# A minibinder on the loops of a Rhodobacterales protein

The surface this binder covers is mostly loop, with exposed aromatic and aliphatic side chains among lysine and arginines. It belongs to a Rhodobacterales protein containing the NADH:ubiquinone oxidoreductase intermediate-associated protein 30 domain. All structures and outcomes here are computed, and none has been tested in the laboratory.

Target: MRFLNLLRLALVAALFCPTLSFAEGTMIEFPVSEPARWDYFSDQVMGGVSEGRVAFEMVDNQPVLRLTGRVSTANRGGFIQARTELDAPLSDTAQGIVLTVRGNAQPYYLHLRTKWTVLSWQLYQAKFETSETWREVRVPFEAFEPYGRLLRQSFKISDVRSIAIVAFGRDHDADLSVRAIGVY

Starting binder, a helical design of 91 residues: EEGAEEVLEELKEIEKEKEDEFRKIFSKAYGFGGGDPKDVYKVVKDYAKKEDTSEAIKKLLPRLKSSKDVIAKLILIQILAFLLQKAEDEE

Predicted structure:
């Protein structure tokens, strides 16, 4: 009887105590429920012809950011994106970007800009795959590669200034839904 | 003279002022997926290898500020941004 009661108290304390979440490390989240934090851009800023939008929807009682459109490489373009600016530098101990996403079985990209990406076309990018069902995707910072030959091969994590979710690089229809995005 | 953060802010101010002109040059020559021409990259990288980082920054920043040529400004910004990042890594 006493051993069962101690086990029940320990189990309840473990379930009630949020320290189990902290034992896995702290994730920084970029809220998909805050439209003012997300800027839509397309290659039209550079003379491209891609068309798209970002919508903020409720799906199964959860907020979702949805990037949709037609990506065209015409006029030397080829992207649509949703970008968020960071409020504060990331810890240099952060490992990567984690997303919970659903797409149209197309690949998509993350773009990072740093304090050193002075020109608007300079960035670091990494590709991720999607399916038509919700999946968690982890993209380590080591997977990002520079776009442009005058960037360092790697970047200091605390130098990151913005993160973008991007449909990129070919003619295709984009339909990407993001339920969660953050840093691990 | 000027610290690395001050120079970086000056580069960002010039880019903001000339952003449309820089985008026009980039779009006309390369497009988003094409990048800069091989010859420009080679010149910039070769210059960055040959010069002491601090001395190169001191020489090039006045040329950027005084240049009226938009293409030259674009090249100088790329060199200076590269050198500033290199200088921070050497600390």
């Amino acid at each position: 009887m006493r051993f069962l009661n101690l086990l029940r108290l320990a189990l309840v304390a473990a379930l009630f105590c949020p320290t189990l979440s902290f034992a896995e490390g702290t994730m920084i989240e970029f809220p998909v429920s805050e439209p003012a934090r997300w800027d839509y851009f397309s290659d039209q800023v550079m003379g491209g012809v891609s068309e798209g939008r970002v919508a903020f929807e409720m799906v199964d009682n959860q907020p979702v950011l949805r990037l949709t459109g037609r990506v065209s490489t015409a006029n030397r373009g080829g992207f649509i994106q949703a970008r968020t600016e960071l409020d504060a530098p990331l810890s240099d101990t952060a490992q990567g970007i984690v997303l919970t996403v659903r797409g149209n079985a197309q690949p998509y990209y993350l773009h990072l800009r740093t304090k050193w990406t002075v020109l608007s076309w300079q960035l670091y990018q990494a590709k991720f795959e999607t399916s038509e069902t919700w999946r968690e995707v982890r993209v380590p910072f080591e997977a990002f590669e520079p776009y442009g030959r005058l960037l360092r091969q790697s970047f200091k994590i605390s130098d990151v200034r913005s993160i973008a979710i991007v449909a990129f690089g070919r003619d295709h229809d984009a339909d990407l839904s993001v339920r969660a995005i953050g840093v691990y | 003279e000027e610290g690395a953060e001050e120079v970086l802010e000056e580069l960002k101010e010039i880019e903001k002022e000339k952003e449309d002109e820089f985008r026009k040059i980039f779009s006309k020559a390369y497009g988003f997926g094409g990048g800069d021409p091989k010859d420009v990259y080679k010149v910039v990288k070769d210059y960055a290898k040959k010069e002491d980082t601090s001395e190169a920054i001191k020489k090039l920043l006045p040329r950027l500020k005084s240049s009226k040529d938009v293409i030259a400004k674009l090249i100088l910004i790329q060199i200076l941004a590269f050198l500033l990042q290199k200088a921070e890594d050497e600390e």

Each step makes one or more swaps in the baseline, the best design so far. Swapped residues and numbered helices are always the binder's.

## Helices 1 and 4 against the target's loops

Step 1. In helix 1, Lys12 grazes the target's Lys115 and Val118, while Glu15 rests on Val118 and Leu119. Phe82 in helix 4 lies against target Leu150. Is binding lost with Lys12→His + Glu15→Asn + Phe82→Tyr?

Result: No, predicted binding improves, and all three swaps enter the baseline. His12 and Asn15 hydrogen-bond to the target backbone at Lys115 and Val118 respectively, both lying against Val118, and Tyr82 stays on Leu150. Binder Leu11 also reaches Val118, and Glu19 replaces Arg23 in bonding to target Ser120. Satisfying an exposed loop's backbone plausibly helps, though no swap can be credited alone.

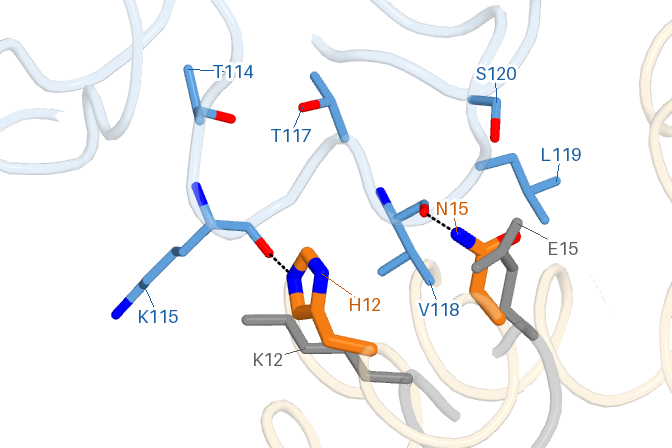
Glu15→Asn and Lys12→His beside target Lys115, Val118, Leu119 and Ser120, with old side chains gray, new ones orange and target residues blue. Dashes in these pictures mark polar contacts in a single prediction; the text follows the consensus of the predictions, so the two can differ.

Step 2. Asp36, in the loop after helix 1, brushes target Arg149. In helix 4, Gln78 touches the target's Leu119 and Leu150, and Gln85 meets Trp116 and Arg152. Does Asp36→Gln + Gln78→Tyr + Gln85→Met favour or disfavour binding?

Result: It strongly disfavours predicted binding, and no reliable complex emerges. Tyrosine may be too bulky between the leucines, but the swaps cannot be separated.

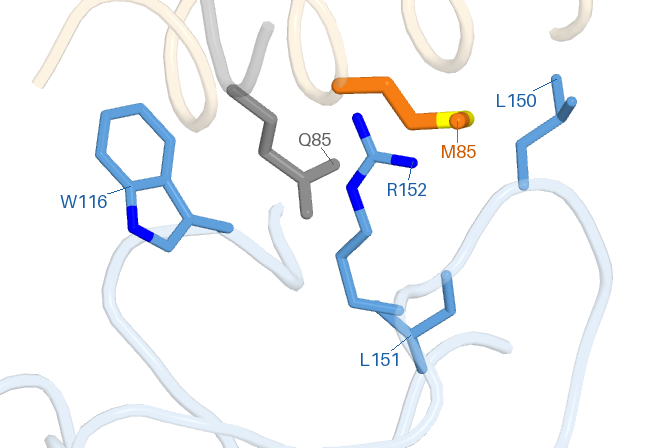
Gln85→Met with target Trp116, Leu150 and Arg152.

Step 3. In helix 1, Leu8 lies on the target's Lys115 and Trp116, and Ser27 hydrogen-bonds to Met46's backbone and, through its own backbone, to Arg76. Gln85 sits by target Trp116 and Arg152. Does Leu8→Thr + Ser27→Tyr + Gln85→Leu raise, lower or preserve binding?

Result: It lowers it sharply in the prediction, leaving the binder's position uncertain. Less hydrophobic cover for Trp116, or the loss of small or polar side chains at 27 and 85, could contribute.

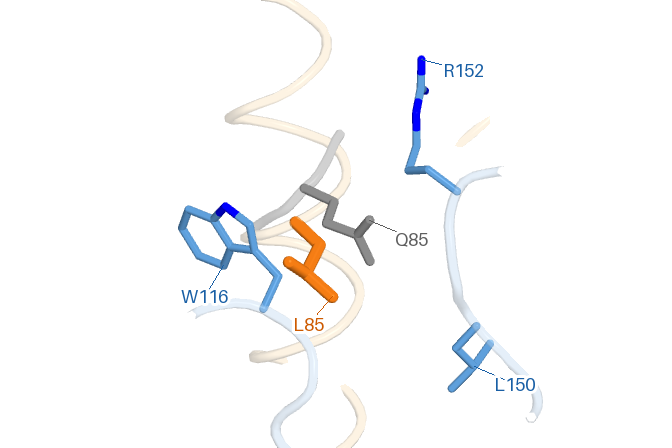
Gln85→Leu with target Trp116, Leu150 and Arg152.

## Around the target's Met46 and Trp121, and along helix 1

Step 4. Arg23 in helix 1 leans on target Val45. Is Arg23→Leu positive, negative or null for affinity?

Result: Positive, by the prediction, and Leu23 joins the baseline. It touches the target's Val45, Met46 and Trp121, while binder Asn15 gains a hydrogen bond to Ser120. This hydrophobic cluster probably suits a compact nonpolar side chain better than a long charged one.

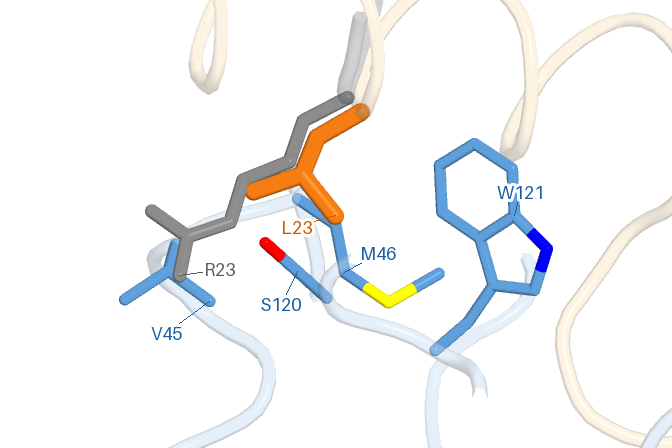
Arg23→Leu among target Val45, Met46, Ser120 and Trp121.

Step 5. His12 holds the target's Lys115 backbone and Val118. In helix 4, Leu84 touches target Trp116 and Asp89 forms a salt bridge with Arg152. What verdict does His12→Pro + Leu84→Phe + Asp89→Ser earn?

Result: Unfavourable; expected binding falls steeply, without a dependable binding mode. Proline disrupts helices and cannot donate histidine's hydrogen bond, and serine lacks the charge for Arg152. Any of the swaps could be responsible.

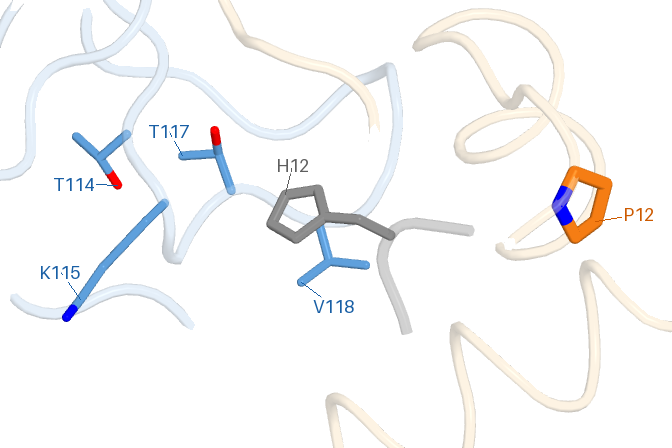
His12→Pro, overlaid on the baseline's pose, near target Lys115 and Val118.

Step 6. Phe26 in helix 1 rests on the target's Met46 and Trp121. Is binding lost with Phe26→Tyr?

Result: No, predicted binding is preserved, but with no clear gain the baseline keeps phenylalanine. Tyrosine touches the same residues, suggesting that the ring does the work and the hydroxyl is merely tolerated.

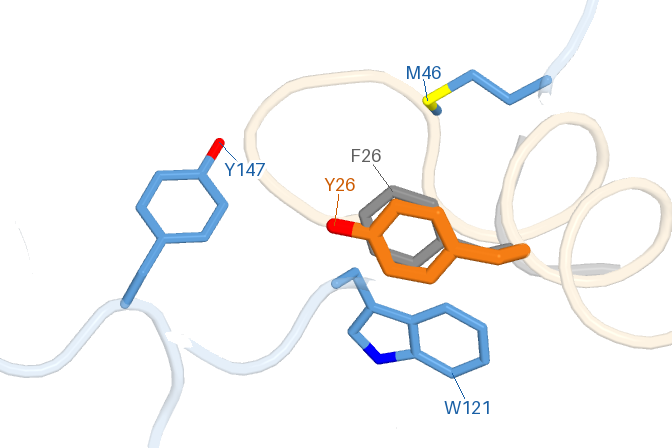
Phe26→Tyr with target Met46, Trp121 and Tyr147.

Step 7. Phe26 covers the target's Met46 and Trp121, and Ser27 bonds to Met46 and Arg76. The binder loop's Phe32 nestles against target Met46, Phe79 and Phe168, with a backbone-to-backbone bond to Arg76. Does Phe26→Tyr + Ser27→Ala + Phe32→Glu favour or disfavour binding?

Result: It does neither in the model, and the baseline stands. Tyr26 keeps the ring contacts, Ala27 only skims its neighbours, and Glu32 has no lasting partner. Binder Glu88 also loses a salt bridge to target Arg152. The contacts do not explain why these losses cost so little.

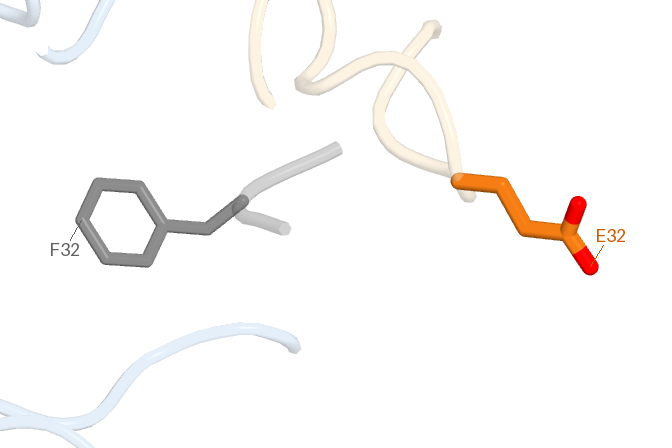
Phe32→Glu, with the old binder overlaid on the new pose and no target residue near enough to draw.

## The target's Leu119, Leu150 and Met46

Step 8. Gln78 in helix 4 lies against the target's Leu119 and Leu150. Does Gln78→His raise, lower or preserve binding?

Result: It lowers computed binding greatly. Histidine still touches both leucines, though binder Glu88 loses its salt bridge to target Lys115. A rigid ring may fit less well than flexible glutamine, consistent with Tyr78 in step 2, but the contacts hardly account for so large a drop.

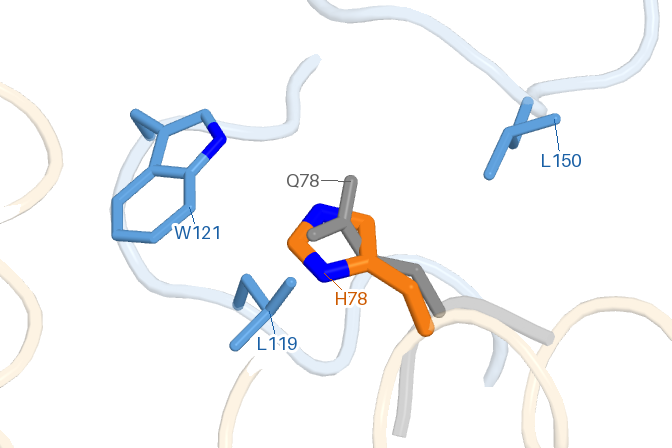
Gln78→His with target Leu119, Trp121 and Leu150.

Step 9. Ser27 ties helix 1 to the target's Met46 backbone and Arg76. Is Ser27→Ala alone positive, negative or null for affinity?

Result: Strongly negative, as predicted. Alanine makes no steady contact, and binder Gln85 and Glu88 lose their polar links to target Arg152. The hydroxyl may help position the binder, yet step 7 tolerated this same swap, so its importance appears to depend on the surrounding residues.

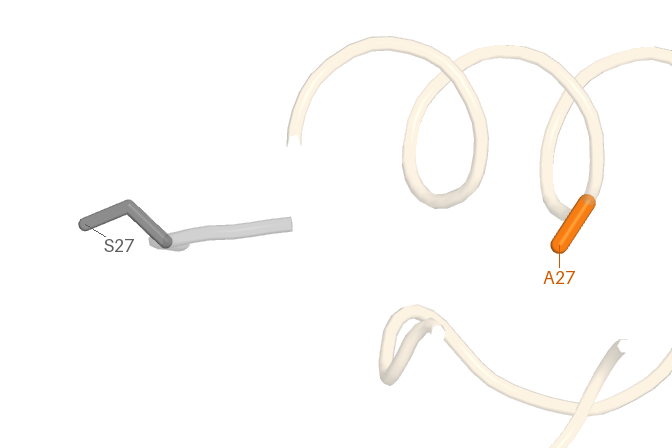
Ser27→Ala, with the old binder superposed on the new pose and no target residue close enough to show.

Step 10. Leu11 in helix 1 touches target Val118, Asp36 now forms a salt bridge with target Arg149, and Lys45 in helix 2 lies along target Leu150. What verdict does Leu11→Lys + Asp36→Pro + Lys45→Met deserve?

Result: Unfavourable; modelled binding drops heavily, and the binder finds no convincing placement. Charge beside Val118 or a stiffened loop might be responsible.

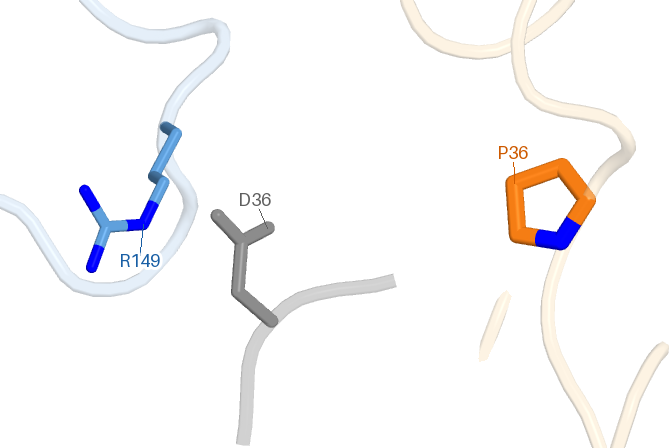
Asp36→Pro, laid onto the baseline's pose, beside target Arg149.

Step 11. Leu8 covers the target's Lys115 and Trp116, Phe26 its Met46 and Trp121, and Phe32 its Met46, Phe79 and Phe168. Is binding lost with Leu8→Tyr + Phe26→Asn + Phe32→Met?

Result: Yes, predicted binding declines markedly. Tyr8 keeps its neighbours, but Asn26 retains only Trp121, and Met32 touches Phe168 and bonds through its backbone to Tyr147. Binder Leu23 and Ser27 also let go of Met46. Glu88 gains a hydrogen bond to target Trp116, while Gln85 loses its bond to Arg152. Uncovering Met46 is a plausible cause, though not attributable to one swap.

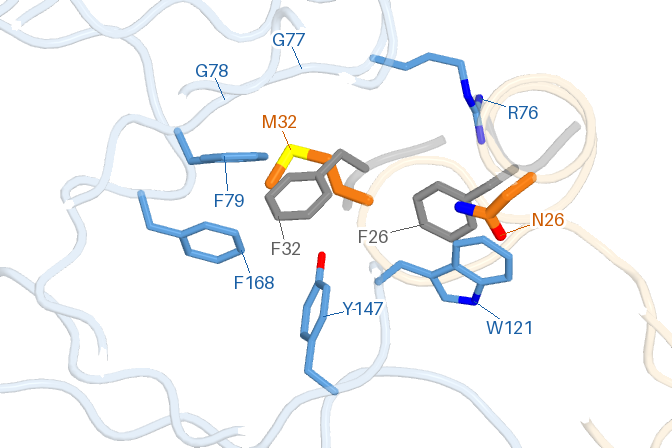
Phe32→Met and Phe26→Asn with target Arg76, Phe79, Trp121, Tyr147 and Phe168.

## The binder's loop and the helix before it

Step 12. Phe32 sits on the target's Met46, Phe79 and Phe168 and bonds to the Arg76 backbone. Does Phe32→Glu alone favour or disfavour binding?

Result: Neither; predicted binding is about level, and Phe32 stays. Glutamate makes no persistent contact, while binder Tyr30 comes to rest on target Arg76. That may compensate, or the ring may contribute less than its contacts suggest.

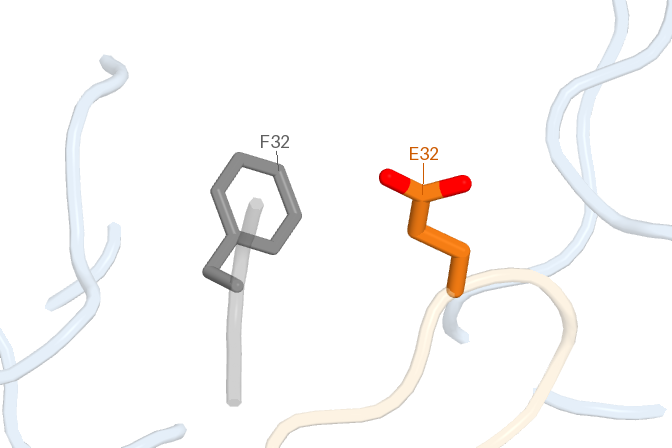
Phe32→Glu, the old binder laid onto the new pose, with no target residue within drawing range.

Step 13. Leu11 rests on target Val118. Does Leu11→Phe raise, lower or preserve binding?

Result: It lowers predicted binding severely, with no trustworthy complex. Phenylalanine is also hydrophobic, so shape is the likelier problem. Lys11 in step 10 likewise fits a preference for a compact nonpolar residue.

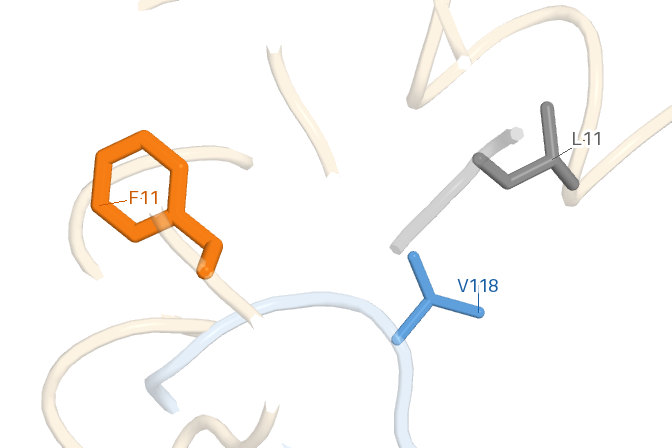
Leu11→Phe, superposed on the baseline's pose, next to target Val118.

Step 14. His12 contacts the target's Lys115 and Val118, Phe32 its Met46, Phe79 and Phe168, and Asp89 its Arg152. Is His12→Trp + Phe32→Val + Asp89→Lys positive, negative or null for affinity?

Result: Very negative in the prediction, which settles on no clear arrangement. Tryptophan may crowd the target loop, and lysine would face a like charge in Arg152. Position 32 is a weaker suspect, having accepted glutamate.

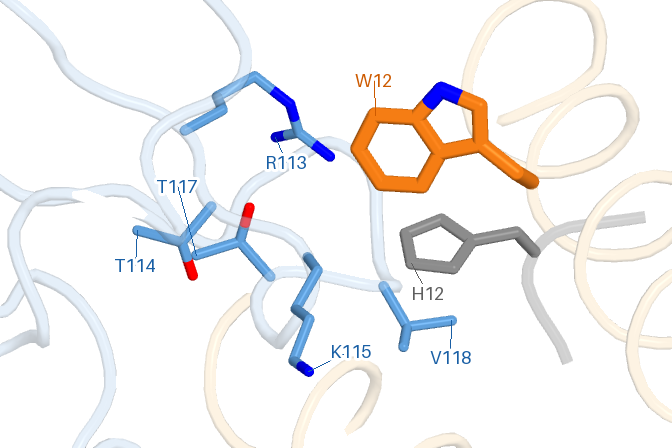
His12→Trp, overlaid on the baseline's pose, near target Lys115, Thr117 and Val118.

Step 15. Asp36 touches target Arg149 and pairs with its charge. What verdict does Asp36→Phe get?

Result: Neutral; computed binding is essentially flat, and the baseline is unchanged. Phenylalanine keeps no regular contact with the target. The salt bridge seems dispensable, perhaps because water competes for exposed charges.

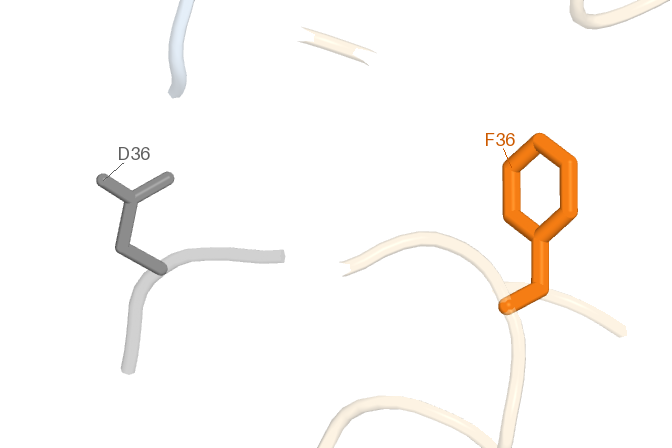
Asp36→Phe, with the old binder overlaid on the new pose and no target residue near enough to appear.

Step 16. Along helix 1, Glu5 forms a salt bridge with target Lys115, Leu8 covers Lys115 and Trp116, and the Lys28 backbone bonds to target Arg76. Is binding lost with Glu5→Arg + Leu8→Phe + Lys28→Glu?

Result: Yes, expected binding declines sharply, and the docking becomes unreliable. Arginine could repel Lys115, and a ring may fit poorly at 8, but neither is tested alone.

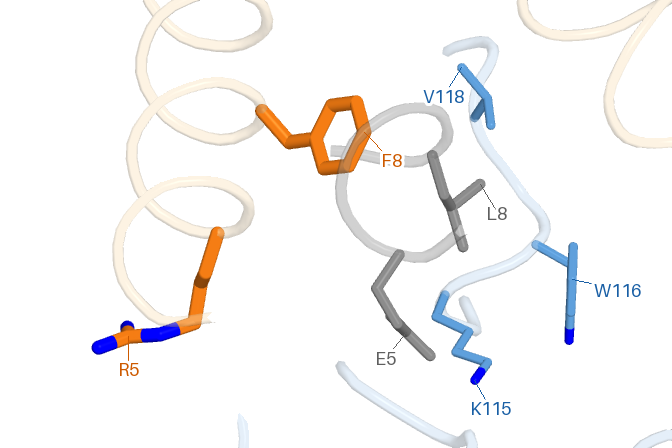
Leu8→Phe and Glu5→Arg, laid onto the baseline's pose, with target Lys115, Trp116 and Val118.

Step 17. Glu19 in helix 1 hydrogen-bonds to target Ser120, Ser27 links to target Met46 and Arg76, and Phe32 lies on Met46, Phe79 and Phe168. Does Glu19→Ala + Ser27→Ile + Phe32→Glu favour or disfavour binding?

Result: It heavily disfavours predicted binding, and no credible complex forms. Since Glu32 is tolerated alone, suspicion falls on the lost Ser120 bond, the bulk of isoleucine, or the combination.

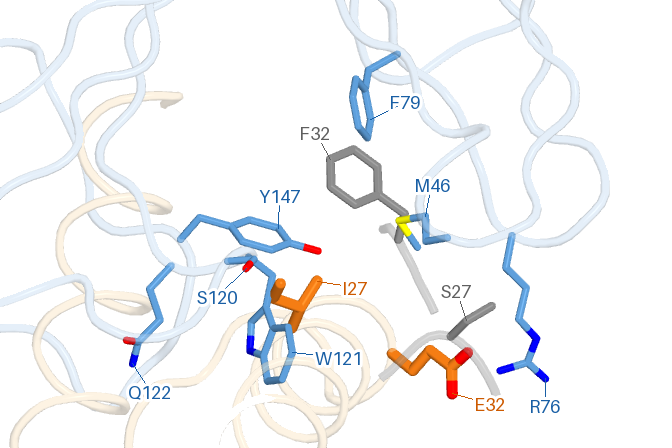
Phe32→Glu and Ser27→Ile, superposed on the baseline's pose, with target Met46, Arg76, Phe79 and Trp121.

## What this surface asks of a binder

The best design is the baseline from step 4, carrying Lys12→His + Glu15→Asn + Arg23→Leu + Phe82→Tyr. Its predicted binding is far better than the starting binder's, and its interface is modelled with confidence.

Final binder: EEGAEEVLEELHEINKEKEDEFLKIFSKAYGFGGGDPKDVYKVVKDYAKKEDTSEAIKKLLPRLKSSKDVIAKLILIQILAYLLQKAEDEE

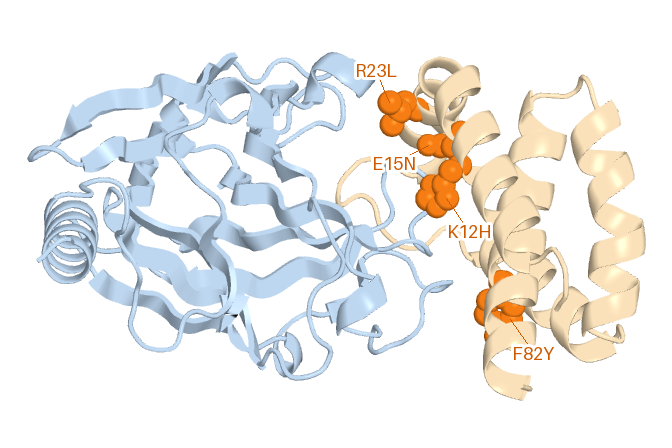
The whole final complex, target pale blue and binder pale orange, with side chains that differ from the start as orange spheres.

The predictions favour a helix that follows the target's Lys115 to Trp121 loop with both nonpolar contact and hydrogen bonds. Binder Leu8 and Leu11 cover Trp116 and Val118, while His12, Asn15 and Glu19 meet the loop's backbone and Ser120. Against the target's Val45, Met46 and Trp121, they favour leucine at binder position 23 and phenylalanine or tyrosine at 26, with serine the safest choice at 27.

In helix 4, the favoured design keeps Gln78 on the target's Leu119 and Leu150, and Tyr82 on Leu150. Its Glu5, Glu88 and Asp89 complement target Lys115 and Arg152, although none is tested singly. Binder loop positions 32 and 36 appear more forgiving.

The clearest swaps to avoid are phenylalanine at 11, histidine at 78 and alanine alone at 27. On weaker evidence from combined swaps, the predictions also discourage proline in helix 1, stripping the cover from Met46, and positive charges facing Lys115 or Arg152.